Interviewer: What stands out at this site?

Designer: A histidine on a helix near the target's C-terminus, among hydrophobic side chains and beside an exposed strand edge. The target is an Enterococcus SGNH hydrolase-type esterase domain-containing protein. All structures and binding effects here are predictions from scoring modelled interfaces, not measurements.

Interviewer: The target sequence is: MICLNRYVSKNHDAENGKIVFAGSSLMEEFPLEQLFLDKEIIVYNRGISGATSKDYLEIFDRLILSIQPVHLLINIGSNDLADECFEDSHLLDSYRQIFSKLKKSLPQCAVTFIKFYPVNTGIMQDVSKKQGEQWLLQASKYRINSRVIEASEKISKLADSNGYETIEVNNLLIDETKQLDALNTKDGIHLTEAAYRKIFPLIYQHVDLVRKVNKEASDGKK

The starting 64-residue minibinder is: MAPSERFLREFARENGLTVISAKIRTSPEEIKIRARFRDPDGEEQEYEFIERRGDDDRVVIRRL

In silico complex, binder last:
């Protein structure tokens, strides 16, 4: 059971108009706040380990909209893919509602969908046997790269139709077999610190570019 | 400054265009900026600026 209220309490010290990152464990474990601080940029990490897109939708107003981000980067939904009862339509419906809320409440907010990271189902299975992690074995049956890629493409099309941005980092993370490289993961899903440091420059570049281009457009309107 | 950003700014300046908005796609292989501009006659134009990584001096510009 996820205690969602503890994540909302992080907003007590948050300022409006900043950059916010949304997602699940892969986002929560990303040391974005420190990495961006080294670039003199304040960001807020609002990743929630174990959260599905529906969980995130239910708390979205209190967790995200209340701090009025100028740029939201979102990567929620990979836990949905680990569910036996997963249907693309439910994930896409969550994203439609999230994007509808953003358009309605924060029409000036830049939005970037970060495509889901690859997995390594062989490693997931090996680790589950060695550590007795039933959830990882269960996930390895459904959270496979073909479904991960297909879901990312559908959400990316939805983002594009809303005028939103995308980032893909996956070719930095995969091996020759197109699985998440063993060097980039401990359990076939979660990234190592080295893997996060490998993909961060591309995320920083994107965030910086969006900020500069949006300032150019704003200055032109004055 | 990224080459695609530099080319976008220079292109706008050289052609008297004002940036209205832009949409950015970022990947390990390329940065793609799709930008909407207003020309001096008040008409909107849309261009795509494509930067391939490892070929920083060559940005492809396409009118959409």

Calling the best design so far the parent, what do the binder changes Ala22Ile and Ile24Trp do?

Designer: Both sit on the binder's first strand. Ala22 touches target Val213, while Ile24 hydrogen-bonds to Glu165 and Thr166 and rests against His206, Leu209, Val210 and Val213. Predicted affinity is far lower, and no reliable pose emerges. Crowding seems likely, though either change could be responsible.

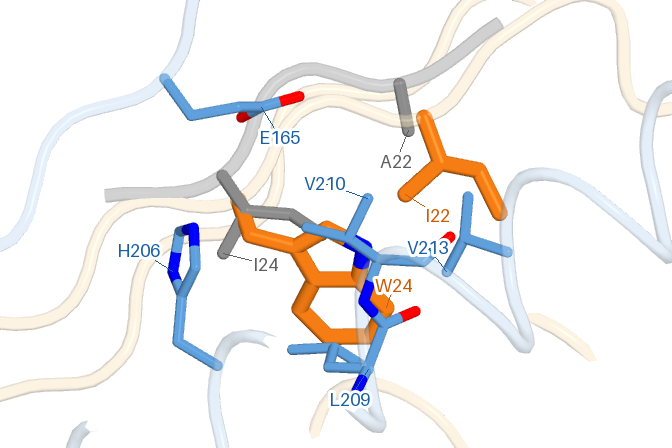
Ile24Trp and Ala22Ile overlaid on the parent's pose near His206 and Val213, with old side chains gray, new ones orange and target residues blue. These views use one predicted model apiece and draw its polar contacts as dashes; the text goes by what most predictions agree on, which may be fewer bonds.

Interviewer: And Thr26Leu, further along that strand?

Designer: Binder Thr26 pairs its backbone with target Thr166 and Glu168, contacts Ile167 and Leu202, and hydrogen-bonds to His206. The change is computed to be strongly unfavorable, leaving the pose uncertain. Leucine is larger and lacks the hydroxyl, which probably suits this spot poorly.

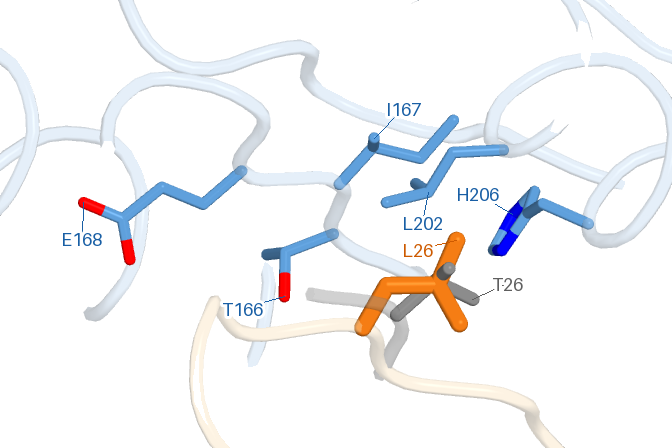
Thr26Leu overlaid on the parent's pose, by target Thr166, Glu168 and His206.

Interviewer: What about Ile20Leu, Ser21Glu and Arg53Phe?

Designer: Binder Ile20 and Ser21 graze target Ala217, and Arg53, in a loop, hydrogen-bonds to Gln205. The variant is level with the parent by the score. Leu20 and Glu21 stay peripheral, and Phe53 only brushes Leu202 and Gln205, so that hydrogen bond looks dispensable.

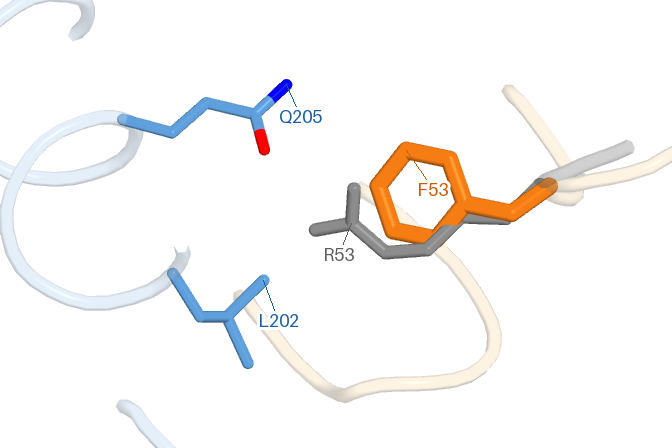
Arg53Phe beside target Leu202 and Gln205.

Interviewer: Suppose Ile20Leu comes with Ile24Val and Glu51Asn?

Designer: Binder Ile20 is marginal, Ile24 lies against the target helix, and Glu51, on the third strand, has no steady partner. This variant is far inferior by the score, with no dependable pose. Valine might underfill the site, but the changes cannot be separated.

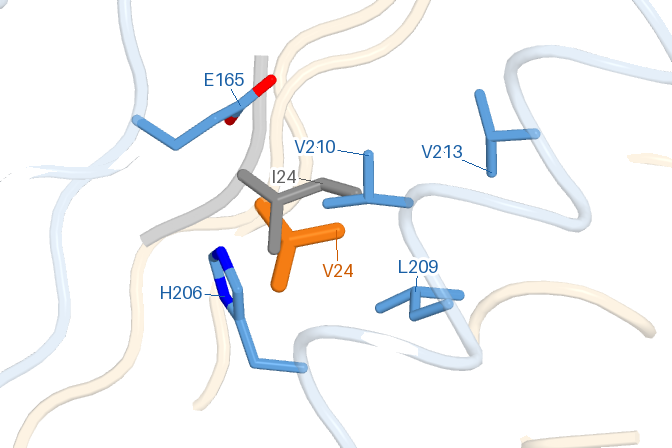
Ile24Val overlaid on the parent's pose, near target His206, Leu209, Val210 and Val213.

Interviewer: How does Glu5Tyr fare?

Designer: Glu5, on the binder's helix, leans on target Leu209 and Lys212. Predicted affinity is higher, so this becomes the parent. Tyrosine keeps those contacts, reaches Val213 and hydrogen-bonds to Glu216. Its ring probably covers the hydrophobic surface better than a carboxylate can.

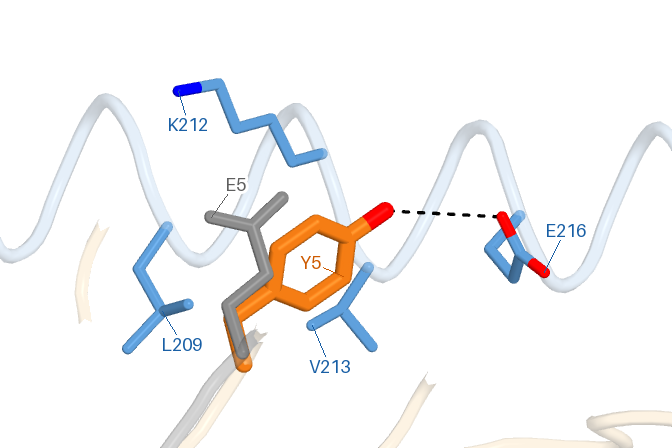
Glu5Tyr with target Leu209, Lys212, Val213 and Glu216.

Interviewer: And Ala2Gly with Arg53Gln?

Designer: Binder Ala2, in the N-terminal loop, skims target Gln205, Arg53's hydrogen-bond partner. The pair is computed to be neutral. Gly2 has no lasting contact and Gln53 keeps the bond, suggesting that arginine's charge is unnecessary.

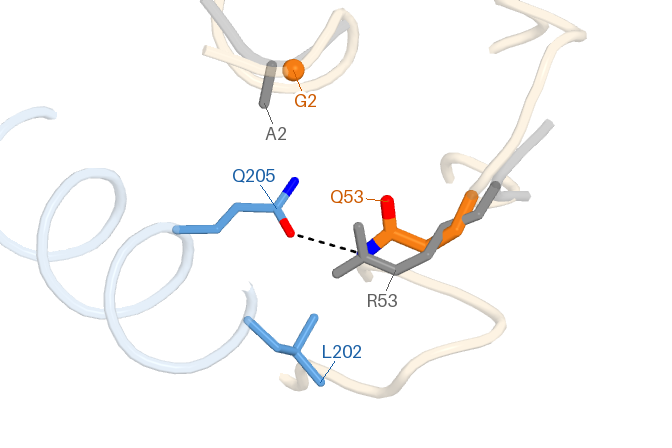
Arg53Gln and Ala2Gly, with target Leu202 and Gln205.

Interviewer: What happens with Tyr5Trp?

Designer: Binder Tyr5 covers target Leu209, Lys212 and Val213 and bonds to Glu216. Predicted affinity is about the same, so tyrosine stays. Tryptophan touches the same residues without the hydrogen bond, which suggests that aromatic coverage matters more than the hydroxyl.

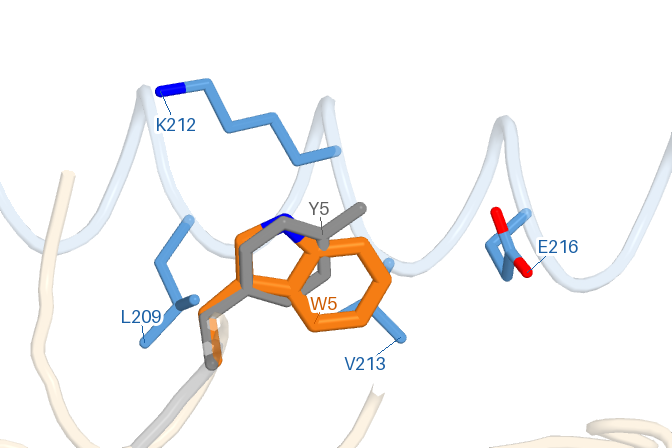
Tyr5Trp against target Leu209, Lys212, Val213 and Glu216.

Interviewer: And Lys23Arg?

Designer: Lys23, on the binder's first strand, forms a salt bridge and a hydrogen bond with target Asp160 and touches Gly163. By the score, it is a tie. Arginine reproduces those contacts, as its matching charge would suggest.

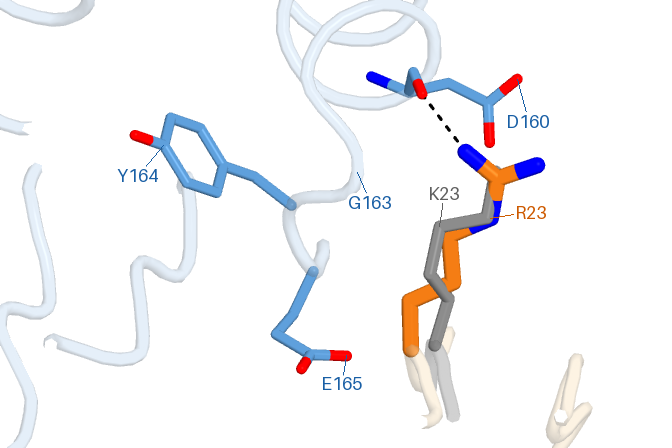
Lys23Arg near target Asp160 and Gly163.

Interviewer: What does Arg53His do?

Designer: It replaces the binder's hydrogen-bond partner for target Gln205. Predicted affinity hardly moves. Histidine merely grazes Leu202 and Gln205, so this position appears tolerant. Arginine stays.

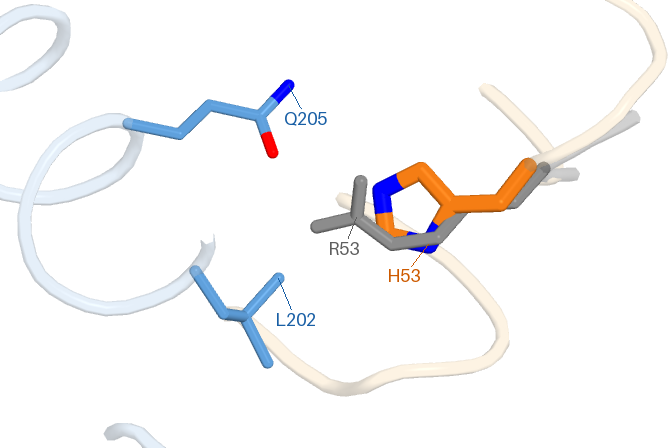
Arg53His beside target Leu202 and Gln205.

Interviewer: How about Pro28Asn?

Designer: Pro28, in the loop after the binder's first strand, nestles against target Val169, Asn171, Leu172 and Leu202. The change is computed to be unfavorable. Asparagine retains only Leu172, and binder Glu29 stops packing against Asn171. A polar side chain may fit this largely hydrophobic corner poorly.

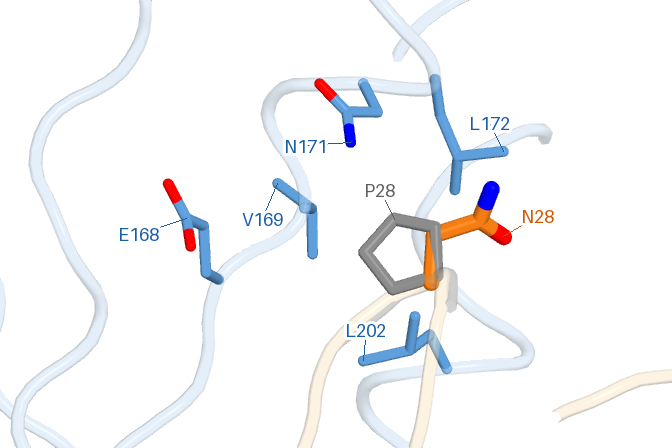
Pro28Asn among target Val169, Asn171, Leu172 and Leu202.

Interviewer: And Ala2Tyr together with Ile24Val?

Designer: Binder Ala2 scarcely reaches target Gln205, while Ile24 contacts the helix from His206 to Val213. The variant is superior by the score and becomes the parent. Tyr2 lies along Gln205, Asp208, Leu209 and Lys212, hydrogen-bonding to Asp208. Val24 keeps its pairing with Thr166 but gives up Val213 and the bond to Glu165. The tyrosine's added surface is a plausible reason, though it is not isolated. Valine, present in an earlier losing variant, can evidently be accommodated.

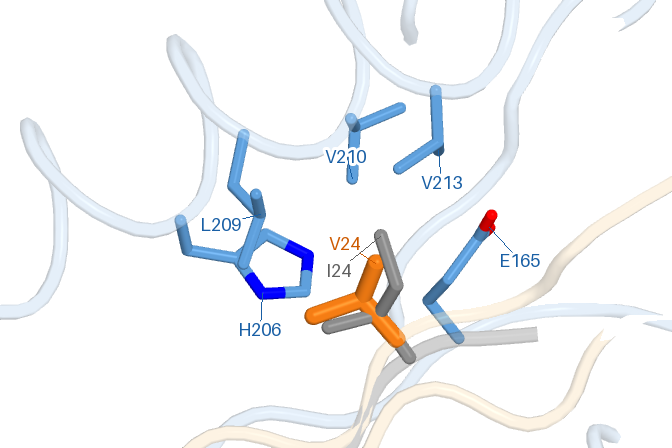
Ile24Val by target His206, Leu209, Val210 and Val213.

Interviewer: What of Arg9Ile, Val19Ala and Val24Ile?

Designer: The binder's helical Arg9 forms a salt bridge with target Glu216, Val19 on the first strand touches Glu216 and Ala217, and Val24 meets His206, Leu209 and Val210. Predicted affinity is lower. Ile24 regains Val213, but the salt bridge disappears, Ala19 hardly makes contact, and Tyr5 loses its hydrogen bond. The losses around Glu216 may outweigh the gain.

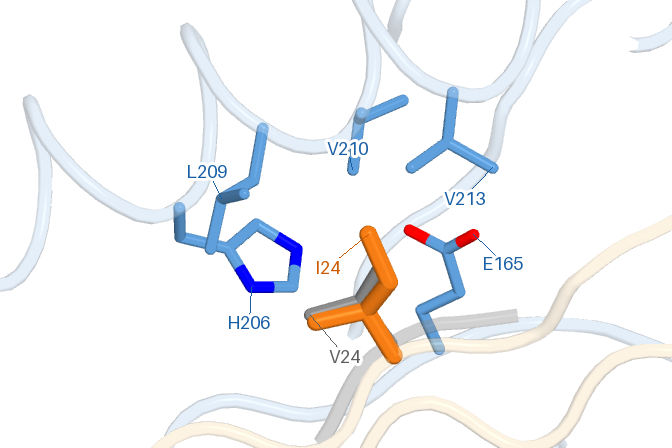
Val24Ile near target His206, Leu209, Val210 and Val213.

Interviewer: And Thr26Met?

Designer: Binder Thr26 still pairs with target Thr166 and Glu168 and bonds to His206. Methionine is inferior by the score. It touches Leu202, Gln205 and His206, but the hydrogen bond to His206 goes, as does the pairing of binder positions 24 and 26 with Thr166. As with leucine, a larger side chain without a hydroxyl seems to disturb the fit.

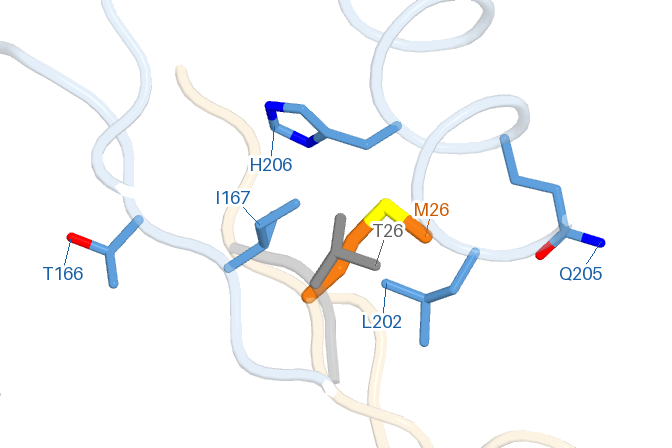
Thr26Met with target Thr166, Leu202, Gln205 and His206.

Interviewer: How do Val19Ile, Pro28Lys and Ile31Leu turn out?

Designer: Binder Val19 touches target Glu216 and Ala217, Pro28 fills the corner by Leu172, and Ile31, on the second strand, meets Gln205. The set is computed to be highly unfavorable. Ile19 keeps its contacts, but Lys28 holds only Leu172, Leu31 loses touch, and pairing with Thr166 breaks. A long, charged residue at 28 is a suspect, though not tested alone.

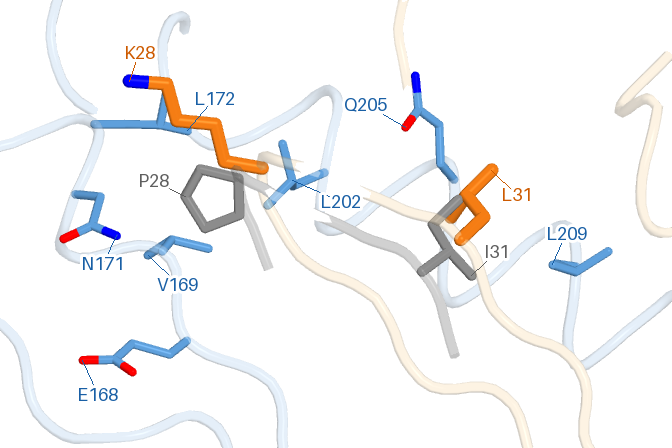
Pro28Lys and Ile31Leu, with target Leu172, Leu202 and Gln205.

Interviewer: And Lys23Val, Pro28Ala and Glu51Asn?

Designer: Binder Lys23 bridges to target Asp160, Pro28 contacts Val169, Asn171, Leu172 and Leu202, and Glu51 has no steady partner. Predicted affinity is higher, and all three are kept. Val23 rests on Gly163 and Glu165, binder Arg34 now bridges to Asp160, and Asn51 stays off the interface. Ala28's packing shrinks to Leu172, but it gains a backbone hydrogen bond with Glu168. Unlike proline, alanine has a backbone NH to donate. Asparagine and lysine do too, yet formed no such bond, so smallness may matter. Valine also favors strands, and no single change can take the credit.

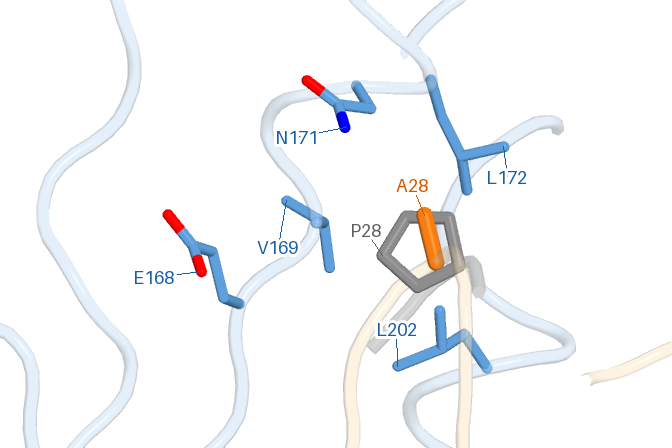
Pro28Ala near target Glu168 and Leu172.

Interviewer: Which design is best overall?

Designer: That one, far superior to the start by the score, with a confidently modelled interface. It carries Ala2Tyr, Glu5Tyr, Lys23Val, Ile24Val, Pro28Ala and Glu51Asn.

Its sequence is: MYPSYRFLREFARENGLTVISAVVRTSAEEIKIRARFRDPDGEEQEYEFINRRGDDDRVVIRRL

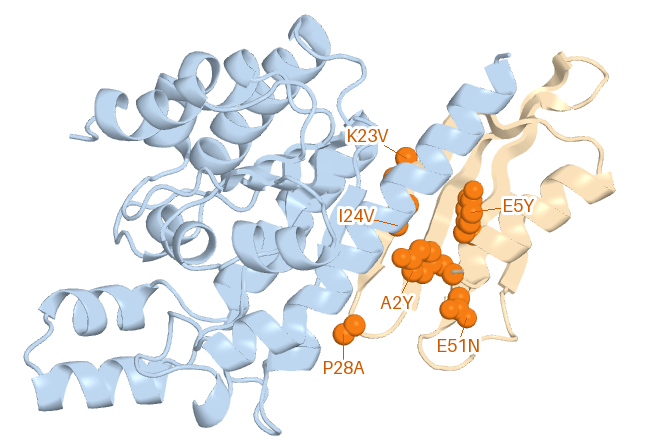
The final complex, target pale blue and binder pale orange, with side chains that differ from the start as orange spheres.

Interviewer: So what does this target want from a binder?

Designer: The predictions favor a strand paired with target Thr166 and Glu168, with valine or isoleucine at binder position 24 and threonine at 26 facing His206. They favor an aromatic at 5 over Leu209 and Val213. Less certainly, they favor tyrosine at 2 by Asp208, alanine or proline at 28, Arg9 and Val19 by Glu216, and positive charge near Asp160. Position 53 is forgiving. They disfavor larger hydrophobic residues at 26, asparagine and probably lysine at 28, and possibly extra bulk at 22 or 24.